# Mutating a nanobody against a BON domain-containing protein

The target is a BON domain-containing protein from Pirellulaceae.

Target sequence: MTTIEIQNRDQRLRDKIDGVLRFDNQLAPYADQLNVTIESSRIVVDGNLPTPSLVDELIPAIRRAGVLSQVCNNVAVAQ

Starting nanobody, numbered sequentially along the chain: AVQLQASGGGFVQPGGSLRLSCAASGFTFSSYVMGWFRQAPGKEREFVSAISKLGGYAYYADSVKGRFTISRDNSKNTVYLQMNSLRAEDTATYYCAALRDSWRSGTDPDNYDYWGQGTQVTVSS

This is the structural model for those sequences.
């Protein structure tokens, strides 16, 4: 794939993840505390969520949208 | 000046179909999540559907899921709502709206930056 093709793929993937976070009933209130980076073959999520159960909800929410990319969940629990 | 011009409403029998359009101007359309809301007389404005900036993710209220389809054409600065299997309960003024902040909830009408004037949908019982 060319550099432009990789950038376009990553932009489309980011668009989808942004939609997941924005519309998930549990995660949406905290979406502005999260940072999403697309590294060539995986999704990296950083930031803070208030509870361990919310942190555990990230990957299932992404999978429910049909996203099969590898996810690195770096989100910390912070009150 | 920002404009969101909704059109395509009308009168239809139950089980019928309508396609709403919302033409946008005055802002960078592809930088905005687009949503549809509706309001019946005496009721609060309610979320119907929304679509991500490039169209990669579409979300629907439970009451319309499977019957309505949101889409967008960023080359025409237009968002659409295809409404099938219409019911009397779908009678309302339908508003399109635009949301720039990519991290705010898209189901909350208070988060939307720009609003259209609405188009009336009436499903006769």

Every structure here is computed, and every verdict on binding is inferred from those models rather than measured.

## W103R

W103, in the nanobody's CDR3 loop, rests against the target's A31 and D32. Replacing it with arginine improves predicted binding, and this variant becomes the reference, the design on which further mutations are made and judged.

R103 keeps the contact with target D32. A flexible, positively charged side chain probably suits this acidic neighbor better than a bulky indole does, although the modelled contact is packing rather than a salt bridge.

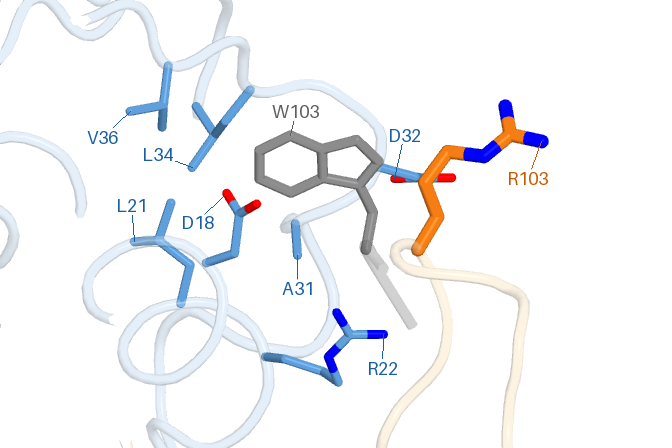
W103R near target D18, R22, A31 and D32, with the old side chain in gray, the new one in orange and target residues in blue. In every panel, a dashed line is a polar contact in that particular model; the description keeps to bonds found in a majority of the models.

## L54E+R103G+G106V

In CDR2, L54 lies against target Q11 and D15 and makes a backbone hydrogen bond to D15. In CDR3, R103 touches target D32, while G106 grazes target R22 and F23. Changing them to glutamate, glycine and valine is predicted to be very harmful.

The variant has no reliable pose on the target. Glutamate may be repelled by D15, glycine gives up the arginine's contact, and valine may crowd a tight spot, but these effects cannot be separated.

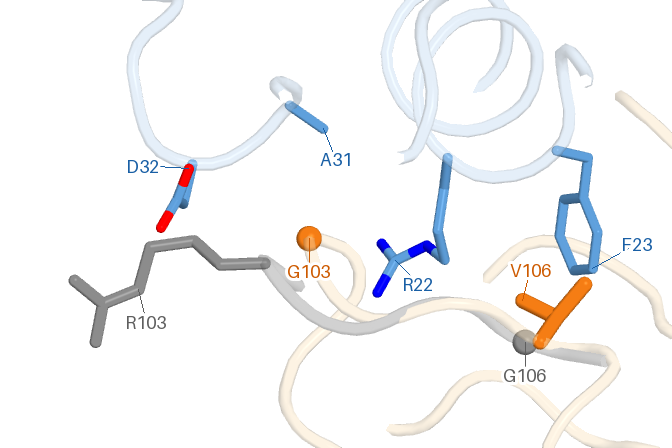
R103G and G106V, overlaid on the reference pose near target R22, F23, A31 and D32.

## L54N

Here L54 alone changes, so the leucine against target Q11 and D15 becomes a polar asparagine of similar size. Predicted binding is sharply reduced, and leucine stays.

No convincing complex emerges. Asparagine has the same backbone for bonding to D15, so the likely loss is leucine's greasy side chain. Even polar target residues have carbon stretches that a hydrophobic group can cover.

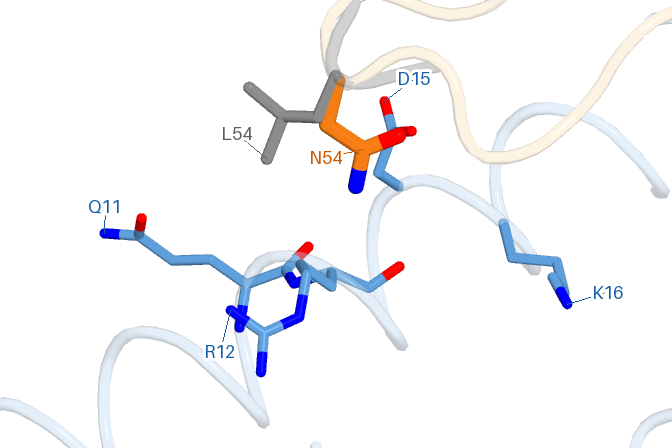
L54N, superimposed on the reference pose beside target Q11, R12, D15 and K16.

## G56K+L99Q+S102W

The binder's G56 makes a backbone hydrogen bond to target D15. In CDR3, L99 brushes target R22, and S102 bonds to that arginine through its backbone. With lysine, glutamine and tryptophan in their places, the variant ranks far worse than the reference.

Its placement on the target is uncertain. Lysine might be repelled by the target's R12 and K16, or tryptophan might disturb the loop around R22, but no single mutation can be blamed.

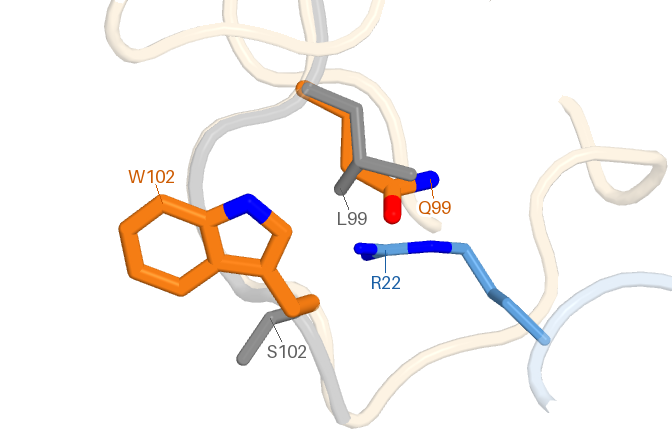
S102W and L99Q, laid onto the reference pose around target R22.

## A50D+S52N+R104F

In CDR2, A50 sits against target F23 and S52 hydrogen bonds to target D15, while R104 in CDR3 only skims target R22. Substituting aspartate, asparagine and phenylalanine is expected to hurt badly, and none is kept.

There is no dependable pose to inspect. Burying a carboxylate against an aromatic ring is generally costly, and asparagine may miss the geometry of serine's hydrogen bond. The phenylalanine could contribute too.

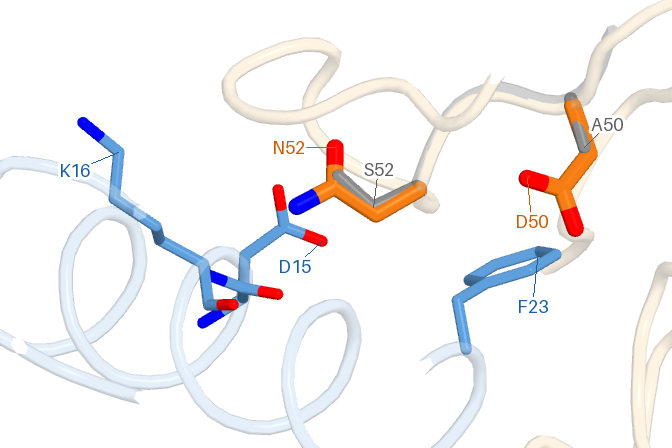
S52N and A50D, overlaid on the reference pose with target D15, K16 and F23.

## D101N

D101 in CDR3 makes a backbone hydrogen bond to target R22. Asparagine keeps its shape and removes its charge. Predicted binding is essentially unchanged, so the reference retains aspartate.

N101 has only a glancing contact with R22. Apparently neither the negative charge nor this particular hydrogen bond matters much, despite the arginine next door.

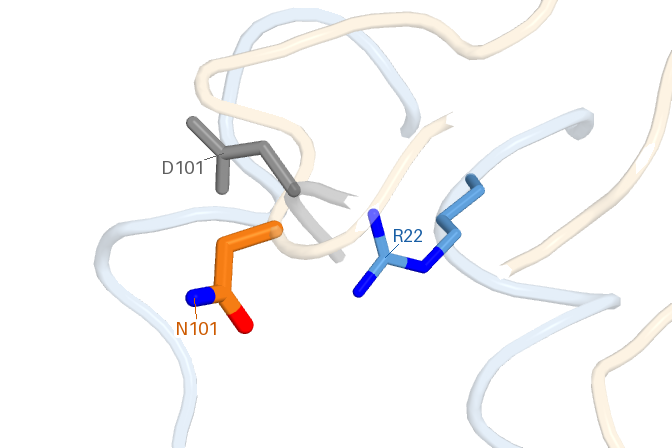
D101N beside target R22.

## Y57W

Y57 in CDR2 spreads across the target's K16, G19, V20, F23 and A65. Enlarging it to tryptophan is predicted to impair binding severely, and tyrosine is retained.

The variant cannot be placed with confidence. Because target G19 has no side chain, it leaves a shallow hollow on the helix. Tyrosine plausibly fits there in a way that the wider indole cannot.

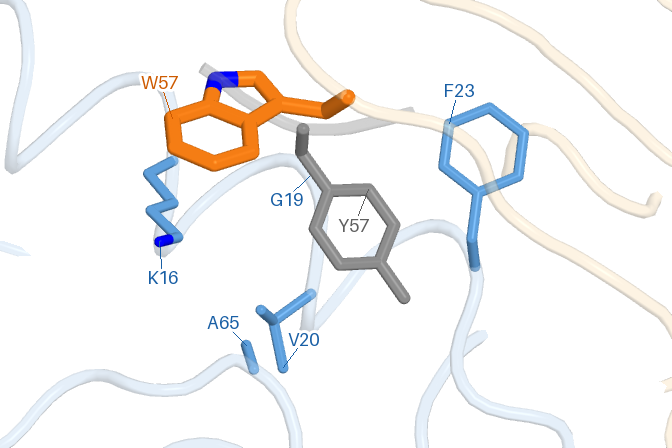
Y57W with target K16, G19, V20, F23 and A65.

## L54D

This mutation puts aspartate where the binder's leucine meets target Q11 and D15. The variant ranks worse and is set aside.

D54 has no steady contact and the nanobody shifts, costing S52, K53 and G55 their hydrogen bonds to target D15. New contacts from binder Y59, R103 and S105 to target G19, R22 and A28, respectively, do not compensate. Repulsion from D15 may play a part, but neutral asparagine also fares badly, so lost hydrophobic packing is the likelier common cause.

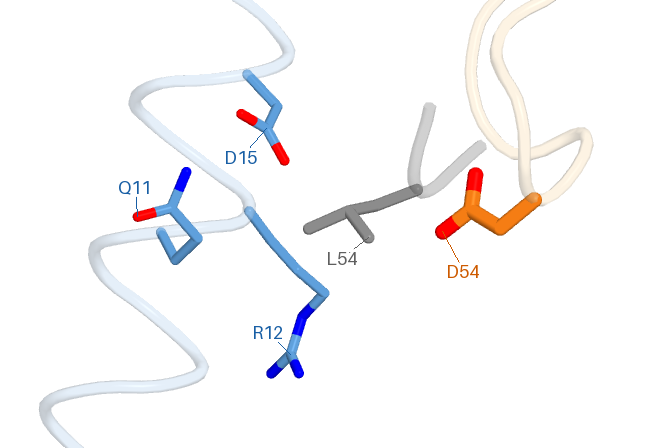
L54D near target Q11, R12 and D15.

## G56M

G56 in CDR2 engages target D15 through a backbone hydrogen bond and has no side chain. With methionine here, predicted binding is greatly improved, making this the new reference.

M56 preserves the hydrogen bond and also lies against target R12, D15 and K16. Its flexible, nonpolar chain probably covers the long carbon stems of the arginine and lysine while leaving their charged tips in water.

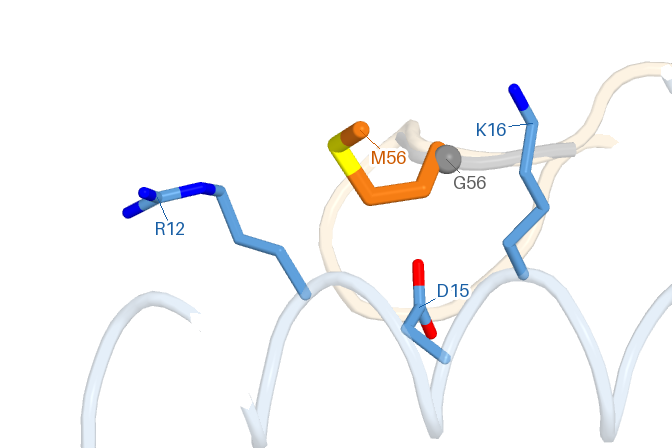
G56M among target R12, D15 and K16.

## L54A+S102P+R103S

The binder's L54 now touches target R12 as well as Q11 and D15. S102 makes its backbone hydrogen bond to target R22, and R103 leans on target D32. Switching them to alanine, proline and serine is predicted to be highly harmful.

No trustworthy pose results. Alanine and serine both shorten side chains that touch the target, while proline restricts the backbone and removes its amide hydrogen. Any of these could be responsible.

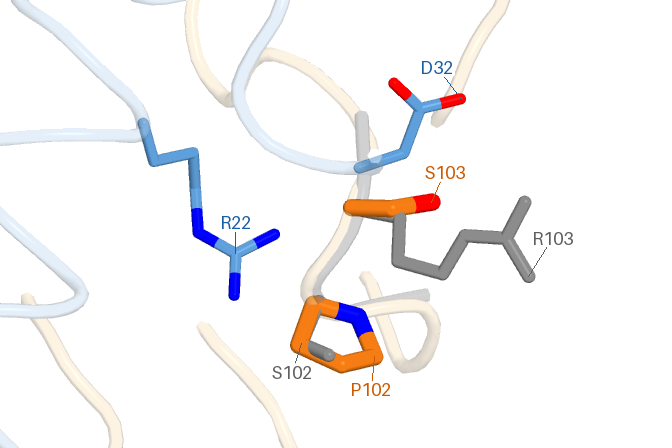
R103S and S102P, superimposed on the reference pose near target R22 and D32.

## L99N

In the current reference, L99 of CDR3 rests on target R22. Exchanging it for asparagine is predicted to be harmless but no real help, so leucine remains.

N99 hydrogen bonds to R22, and binder G106 gains a backbone-to-backbone bond with the same residue. Arginine offers both a carbon stem and polar groups, and the new bonds seem to roughly replace the lost packing.

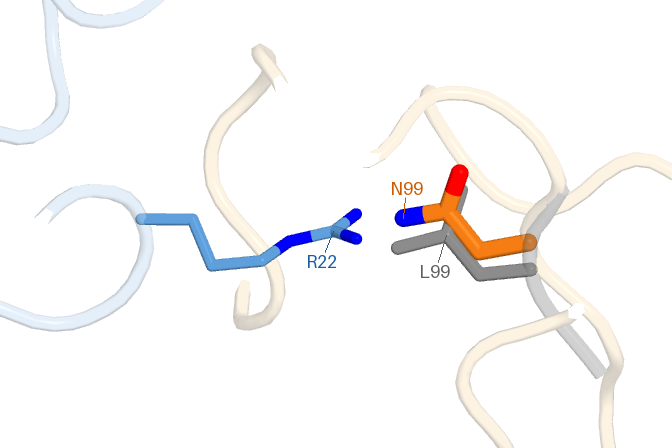
L99N next to target R22.

## M56E+Y59W+D101E

The binder's M56 covers target R12, D15 and K16, Y59 touches target F23, and D101 has a backbone hydrogen bond to target R22. With glutamate, tryptophan and glutamate at these positions, predicted binding falls far below the reference.

The pose moves. E56 hardly reaches R12, binder S52 and K53 lose their bonds to D15, and L54 leaves target Q11. W59 touches target G19 and F23, while E101 only grazes R22. Contacts gained by binder S105 and G106 do not make up the difference. An acid near D15 may be dislodging CDR2, though this variant does not isolate that effect.

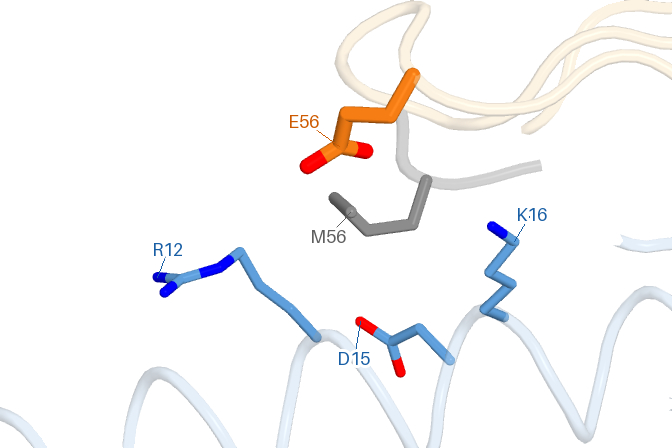
M56E with target R12, D15 and K16.

## M56Q

Glutamine is about as long as the methionine lying across target R12, D15 and K16, but it ends in a polar amide. This swap is expected to hurt a great deal, so methionine stays.

The modelled complex is no longer reliable. Length alone seems insufficient, which supports the idea that M56 helps by being hydrophobic.

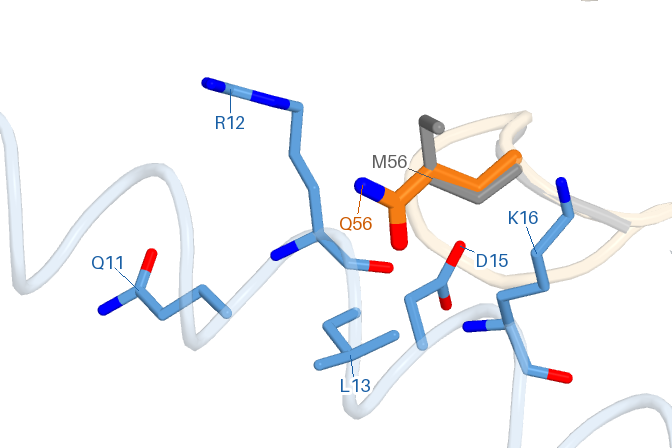
M56Q, laid onto the reference pose near target R12, D15 and K16.

## A50V

The binder's A50 presents a methyl group to target F23, and valine offers a larger, branched one. The mutation is predicted to impair binding and is dropped.

V50 still touches F23, and binder V33 now reaches it, but framework F47 and CDR3 T107 lose contact with the ring. The extra bulk probably keeps F23 from settling among these residues.

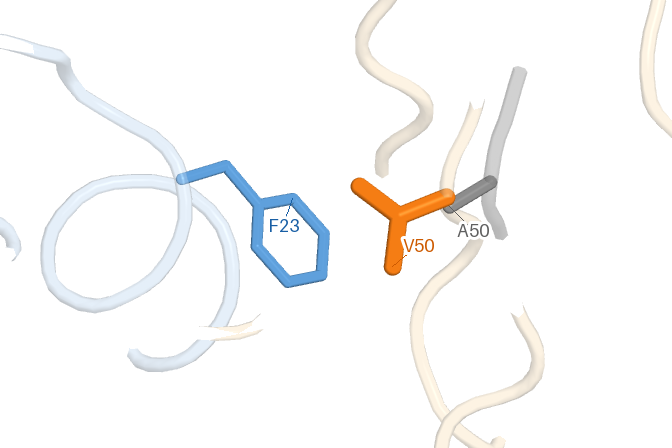
A50V against target F23.

## V33T

V33 in CDR1 sits against target R22. Threonine has nearly the same shape, with a hydroxyl in place of a methyl. The variant ranks about level with the reference, which keeps valine.

T33 makes no consistent contact with the target, suggesting that valine's touch on R22 contributes little.

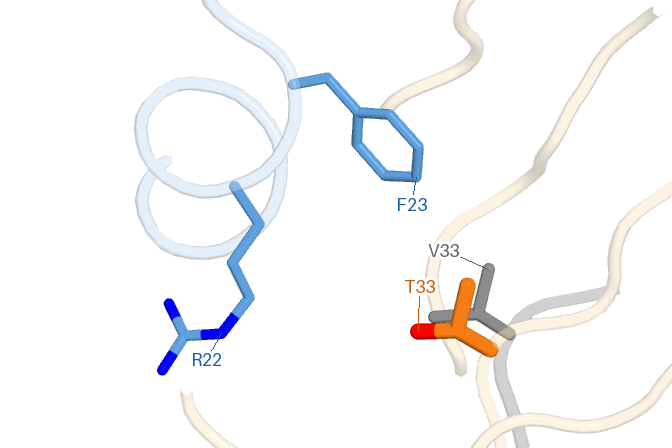
V33T near target R22 and F23.

## Y59P+D101P+S105A

The binder's Y59 leans on target F23, D101 bonds to target R22 through its backbone, and S105 just brushes R22. The first two become proline and the third alanine. Together they are predicted to be helpful, and all three enter the reference.

P59 still touches F23, P101 keeps the backbone bond, and A105 meets target A28. Elsewhere, binder V33 reaches F23, R100 gains a backbone hydrogen bond to R22, and R104 forms a salt bridge with target D32, while Y57 loses target K16. The prolines may hold the loops in a favorable shape, but the credit belongs to the combination.

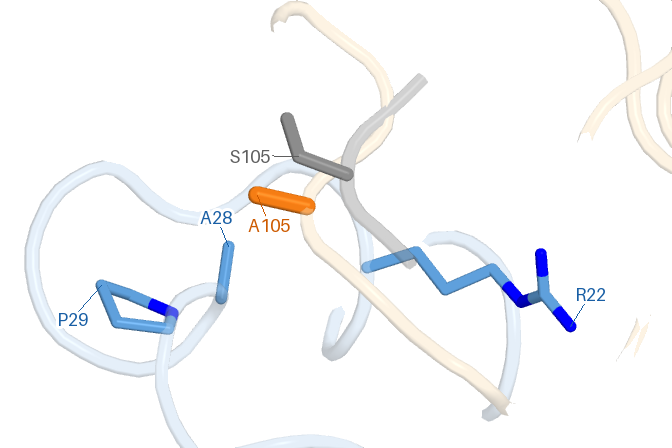
S105A beside target R22, A28 and P29.

## Y57Q

The binder's Y57 now covers target G19, V20 and F23. When glutamine takes its place, predicted binding is steeply reduced, and tyrosine stays.

The nanobody has no well-defined pose. Glutamine lacks the flat ring that covers this patch, and since tryptophan also ranks far worse, the site appears to favor a ring of tyrosine's size and shape.

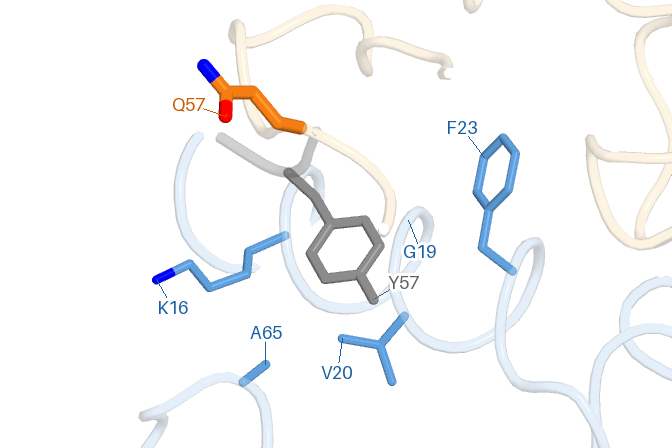
Y57Q, overlaid on the reference pose near target G19, V20 and F23.

## G56M+Y59P+D101P+W103R+S105A

The best design carries these five mutations and ranks far better than the start in predicted binding.

Final sequence: AVQLQASGGGFVQPGGSLRLSCAASGFTFSSYVMGWFRQAPGKEREFVSAISKLGMYAPYADSVKGRFTISRDNSKNTVYLQMNSLRAEDTATYYCAALRPSRRAGTDPDNYDYWGQGTQVTVSS

Its interface is confidently modelled. Here the binder's R103 forms a salt bridge with target D18, rests on target A31 and D32, and hydrogen bonds to the target backbone at D32 and L34.

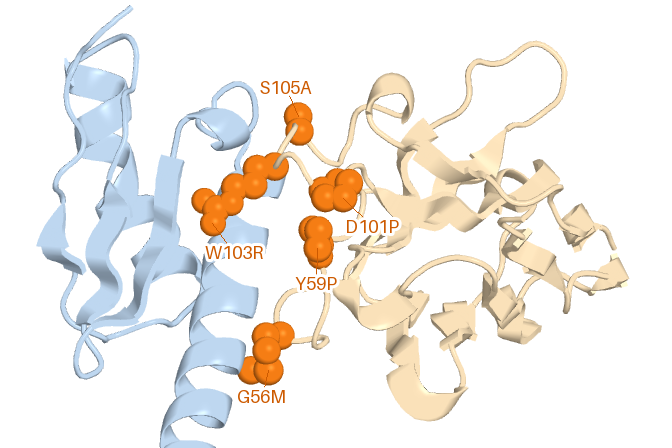
The final complex, with the target in pale blue, the nanobody in pale orange and side chains that differ from the start as orange spheres.

## What this target wants from a binder

The predictions favor a CDR2 anchored on target D15 by hydrogen bonds from S52 and the backbone of residues 53 to 56. Although that stretch of target helix is highly charged, the preferred side chains at binder positions 54 and 56 are hydrophobic: leucine and methionine. Polar or acidic replacements for them are best avoided.

Around target G19, V20 and F23, the models favor a close fit, with tyrosine at binder position 57 and a small alanine at 50, leaving room for F47 and T107 to reach F23. Extra bulk at 50 or 57 is expected to hurt, as is losing the ring at 57.

CDR3 holds target R22 largely through its backbone, and the predictions prefer arginine to tryptophan at 103, near target D18 and D32. Binder positions 33, 99 and 101 tolerate modest changes, while prolines at 59 and 101 with alanine at 105 are favored as a set. Changes at 52, 102, 104 and 106 appear only in poorly ranked combinations, so their individual effects remain unknown.